Mutating an antibody Fv against a cupin domain protein

The target is a cupin type-2 domain-containing protein from Bacteroidota: MENKPLDNVFDAPGWDKIKEYYETLIEKPGFRIEKIMSSGHTSPAEGWYDQNENETVILLKGHAVIEFEKDRRVEMKTGDVLTIYAHELHKVVFTSVDPECVWVAVFWN

The starting Fv, with its heavy chain (HC) and light chain (LC) each numbered sequentially: VH: QVQLVQSGGEVKKPGASVKVSCKASGYTSTYYLISWVRQAPGQGLEWMGWISISSGRTNYEQKFQGRVTMTTDTSTGTAYMELRSLTSDDTAVYYCARNHPDDEYSYYYFFLGVWGQGTTVTVSS VL: DIQLTQSPDSLAVSLGERATINCKSSQSLFFSPFDKENLAWYQQKPGQPPKLLIYWASNRASGVPDRFSGSGSGTDFTLTISSLQAEDVAVYYCQQASNLIITFGGGTKVDIK

Every structure and binding effect described here is a computed prediction rather than a measurement.

1. What follows from P to S at LC position 33, in CDR-L1? Predicted affinity decreases sharply. The proline packs against target V65, V93 and F94, while the serine design has no reliable pose. A small polar side chain probably suits this hydrophobic patch poorly, and the loop also loses proline's rigidity.

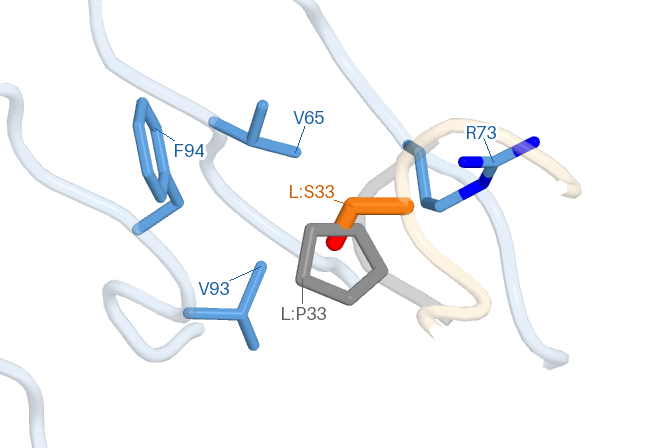
P to S at LC 33 near target V65, R73, V93 and F94, with the old side chain gray, the new one orange and target residues blue. Only one of the repeated predictions is pictured each time, with dashes for its possible hydrogen bonds; the text counts only contacts that most of the models share.

2. How about Y to G at HC position 32, in CDR-H1? Predicted affinity increases, and this design becomes the template. Tyrosine and glycine both make a backbone hydrogen bond to target D98, so that bond needs no ring. The contacts do not explain the gain, though glycine may let the loop settle more easily.

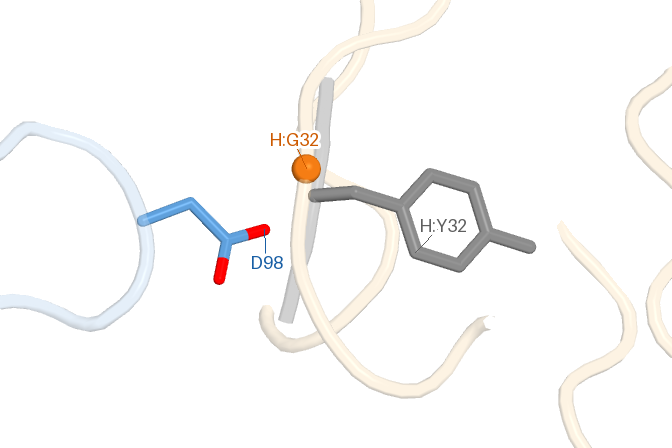
Y to G at HC 32, with target D98.

3. What if CDR-H2 takes two mutations, W to Y at HC position 50 and S to H at HC position 54? Together they decrease predicted affinity. The tryptophan rests on target V97, which the smaller tyrosine only grazes. Histidine keeps the backbone hydrogen bond to target D98 but trades serine's other bond to D98 for one to target E100. Either mutation could be responsible.

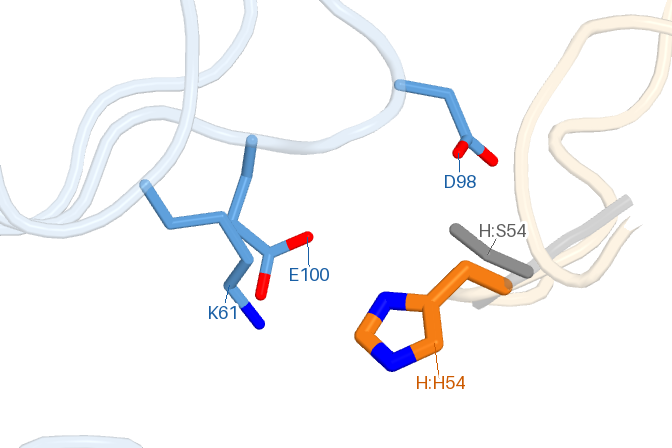
S to H at HC 54, with target K61, D98 and E100.

4. What does G to L at HC position 32 do? It decreases predicted affinity. Glycine's backbone bond to target D98 gives way to a glancing contact. HC Y31 also stops packing on D98, and CDR-H2 rearranges its contacts with target K17, S39 and E100, suggesting that the added bulk shifts the neighboring loops.

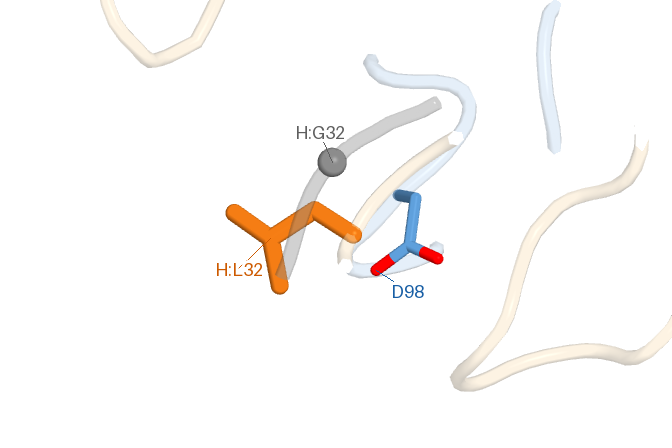
G to L at HC 32, with target D98.

5. And S to R at HC position 54? Predicted affinity decreases. Of serine's two hydrogen bonds to target D98, only the backbone one survives, and the arginine lies close to target K61. Repulsion between these positive charges plausibly outweighs new packing of HC Y107 on target F94.

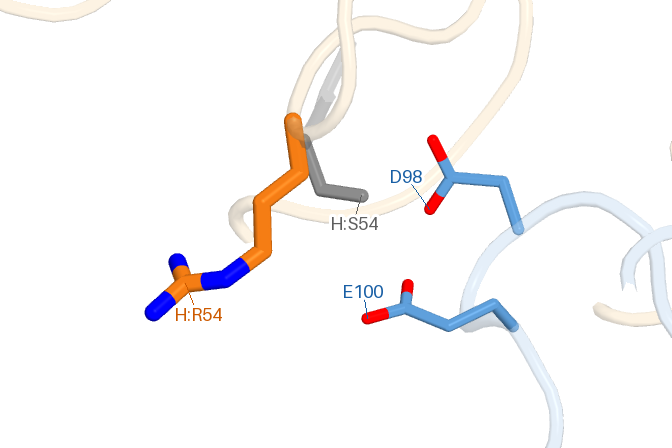
S to R at HC 54, with target D98 and E100.

6. Where does S to L at HC position 52, in CDR-H2, lead? To a large decrease in predicted affinity. Serine both hydrogen-bonds to target D98 and packs against it, whereas the leucine design cannot be placed with confidence. Leucine has no hydroxyl to offer the carboxylate and is probably too bulky here.

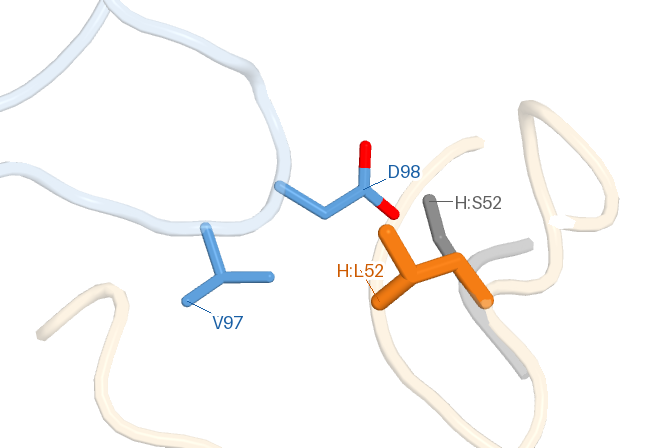
S to L at HC 52, with target V97 and D98.

7. What comes of F to R at LC position 34, in CDR-L1? Predicted affinity decreases steeply. The phenylalanine lies against target V65 and F94, and arginine gives up both for a salt bridge with target E75. An exposed charge pair, competing with water, is apparently a poor exchange for hydrophobic packing.

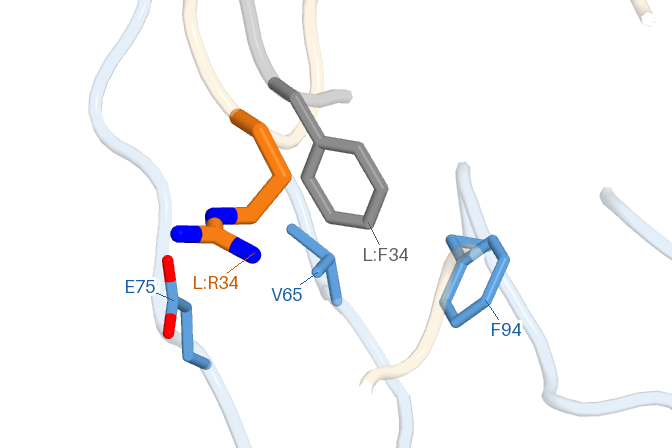
F to R at LC 34, with target V65, E75 and F94.

8. How does F to K at LC position 31, in the same loop, fare? There is a large decrease in predicted affinity. The phenylalanine packs on target F94, but lysine finds no lasting partner. LC S32 also loses its backbone hydrogen bond to target R73. Although LC P33 gains packing on target V65 and R73, this does not appear to compensate.

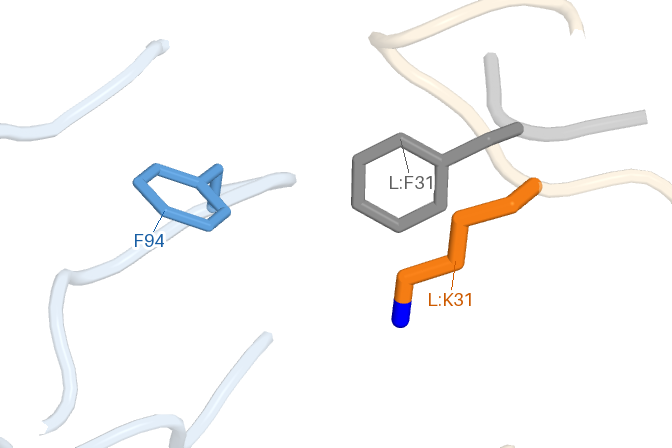
F to K at LC 31, with target F94.

9. What about F to V at LC position 31? Predicted affinity again decreases sharply. Valine is hydrophobic, yet it too fails to hold contact with target F94. Charge alone therefore seems not to explain the lysine result, and the position probably needs the reach and flat face of a ring.

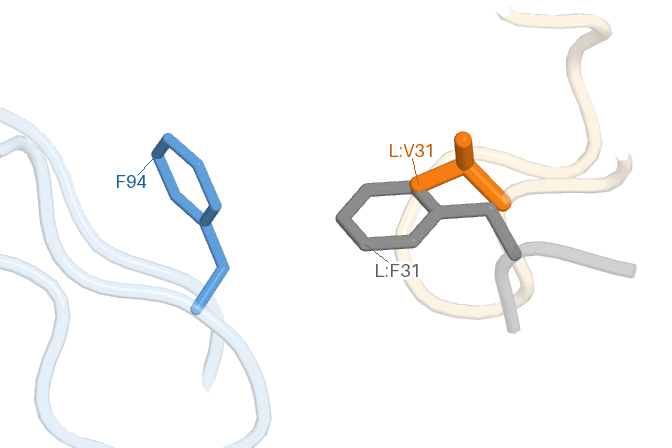
F to V at LC 31, with target F94.

10. What happens with P to H at LC position 33? Predicted affinity decreases greatly. In this template, proline sits against target V93 and F94; with histidine, the pose becomes uncertain. Like serine, histidine brings polarity to a nonpolar patch and removes the backbone constraint, and either could matter.

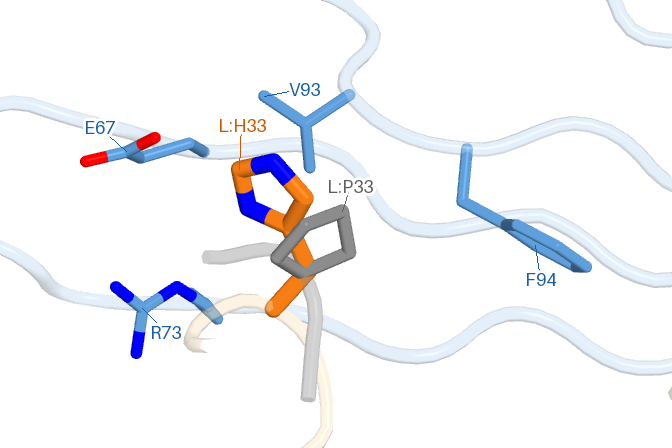
P to H at LC 33, with target E67, R73, V93 and F94.

11. What is the effect of L to W at LC position 100, in CDR-L3? Predicted affinity increases, making this the new template. Leucine packs only on target V97, while the broader indole spans V97 and F94, probably burying more nonpolar surface. Nearby, LC P33 gains contact with target V65, and HC Y109 replaces HC Y107 against target H63.

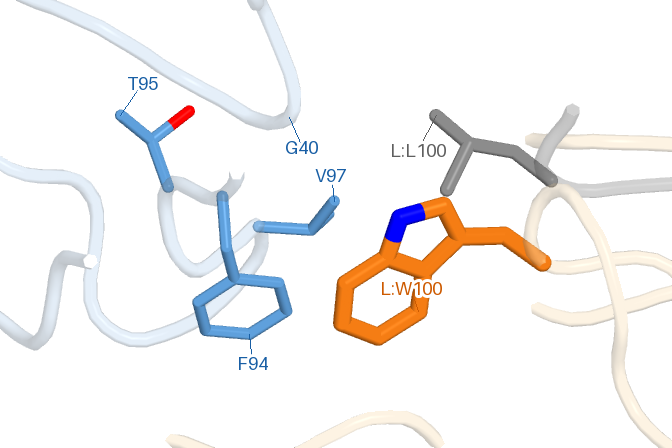
L to W at LC 100, with target G40, F94, T95 and V97.

12. How does the template respond to G to Q at HC position 32? Its predicted affinity decreases. Glutamine, like leucine, only brushes target D98 and loses glycine's backbone bond. With aromatic, aliphatic and polar side chains all trailing glycine, the position seems to favor small size or backbone freedom.

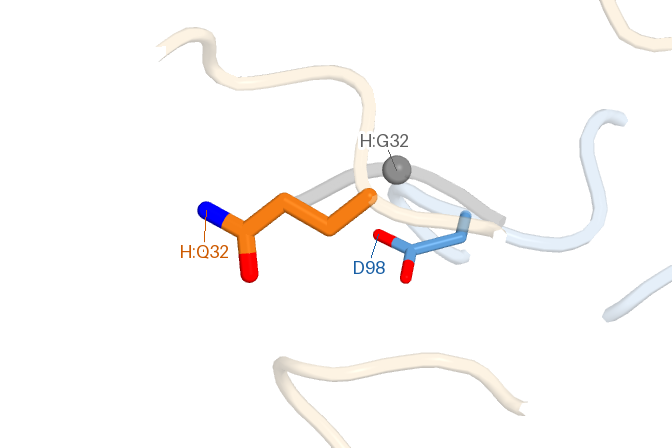
G to Q at HC 32, with target D98.

13. What does S to T at HC position 106, in CDR-H3, bring? Predicted affinity is essentially unchanged, and the template keeps serine. Serine has no persistent target contact, and threonine merely skims target H63 and K77. An extra methyl group at the rim of the interface presumably buries too little to matter.

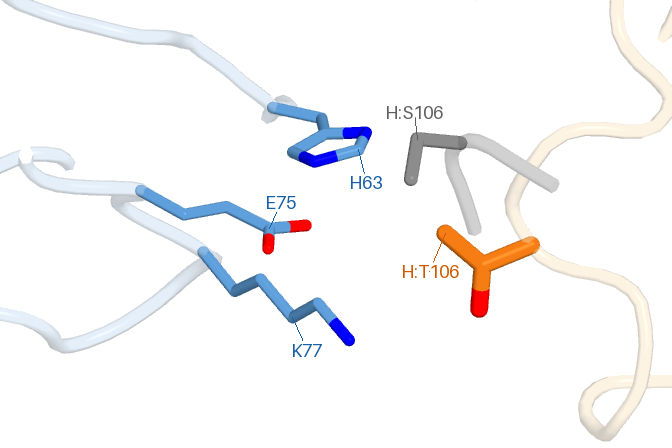
S to T at HC 106, with target H63, E75 and K77.

14. And P to I at LC position 33? The result is a large decrease in predicted affinity. Isoleucine packs on target V65, V93 and F94 just as proline does, but LC D35 loses its salt bridge with target R73. Hydrophobicity is thus not enough, and all three replacements fit the idea that proline holds CDR-L1 in shape.

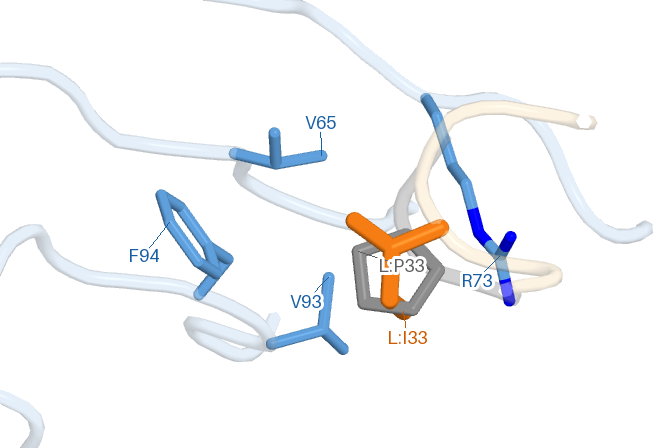
P to I at LC 33, with target V65, R73, V93 and F94.

15. What if I to T at HC position 53, in CDR-H2, accompanies S to M at LC position 32, in CDR-L1? Predicted affinity increases, and both mutations enter the template. Threonine keeps isoleucine's backbone bond to target D98. Methionine keeps serine's backbone bond to target R73 and adds packing on R73 and V93, which suits its long, flexible side chain. Meanwhile HC R57 gains packing on target K17 but loses a hydrogen bond to target S39, and HC S54 loses one to D98. The added packing may help, but neither mutation is tested alone.

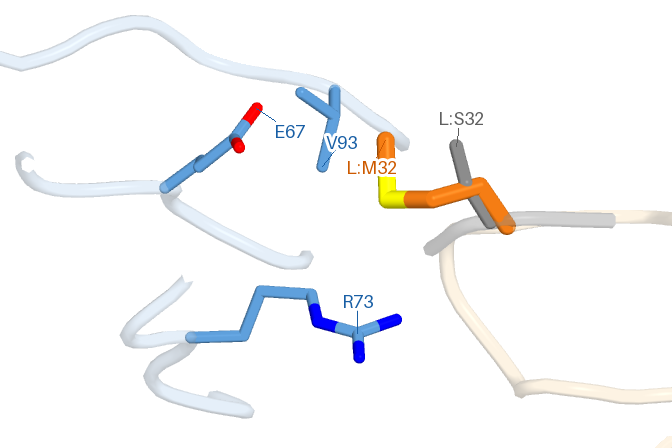
S to M at LC 32, with target E67, R73 and V93.

16. What results from Y to R at HC position 109, in CDR-H3, together with F to L at LC position 34? Predicted affinity decreases sharply. The tyrosine hydrogen-bonds to target H63 and packs on H63, F94 and S96, while the phenylalanine covers target H63, V65 and F94. The double mutant has no dependable pose. Removing two rings from one patch is a likely cause, but their shares cannot be separated.

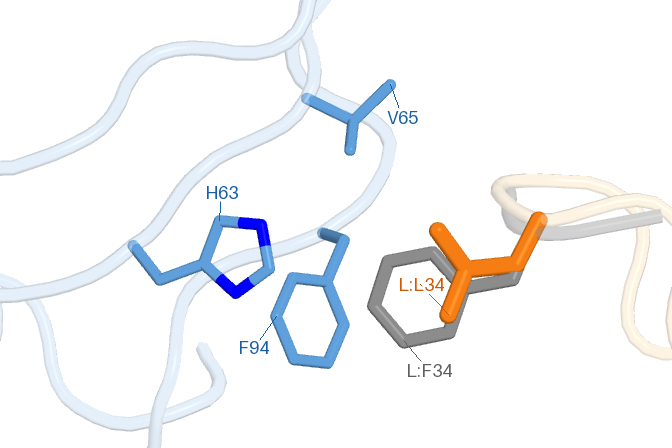
F to L at LC 34, laid onto the template's pose, with target H63, V65 and F94.

Design 15 is the best overall, with a confidently modelled interface and a large increase in predicted affinity over the start. It carries Y to G at HC position 32, I to T at HC position 53, S to M at LC position 32 and L to W at LC position 100.

Its sequence is: VH: QVQLVQSGGEVKKPGASVKVSCKASGYTSTYGLISWVRQAPGQGLEWMGWISTSSGRTNYEQKFQGRVTMTTDTSTGTAYMELRSLTSDDTAVYYCARNHPDDEYSYYYFFLGVWGQGTTVTVSS VL: DIQLTQSPDSLAVSLGERATINCKSSQSLFFMPFDKENLAWYQQKPGQPPKLLIYWASNRASGVPDRFSGSGSGTDFTLTISSLQAEDVAVYYCQQASNWIITFGGGTKVDIK

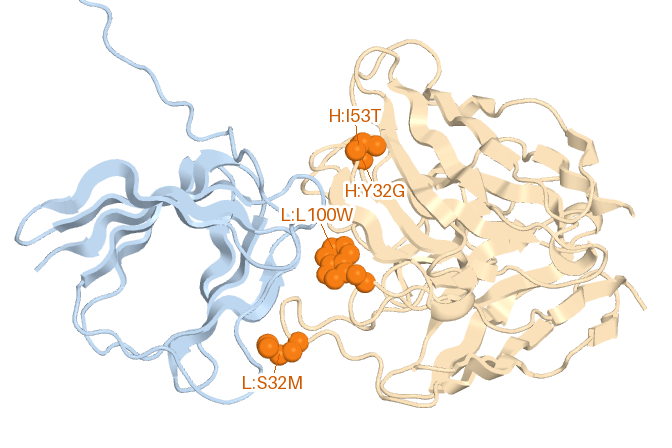
The whole final complex, with the target pale blue, the binder pale orange and side chains that differ from the start as orange spheres.

What, then, does this target want? The predictions favor broad hydrophobic cover of target V65, V93, F94 and V97, with rings at LC F31, F34 and W100 and a rigid proline at LC 33. HC W50 and Y109 add aromatic packing and LC M32 adds a flexible nonpolar chain, though these three are varied only alongside other mutations. Target R73 takes a backbone bond from LC 32 and a salt bridge from LC D35.

Around target D98, the predictions favor small residues: glycine at HC 32 and serine at HC 52 and 54, with backbone bonds to D98 from HC 53 and 54. They disfavor bulk beside D98, positive charge near target K61, charged or small replacements for the CDR-L1 rings, and each tested substitute for that loop's proline.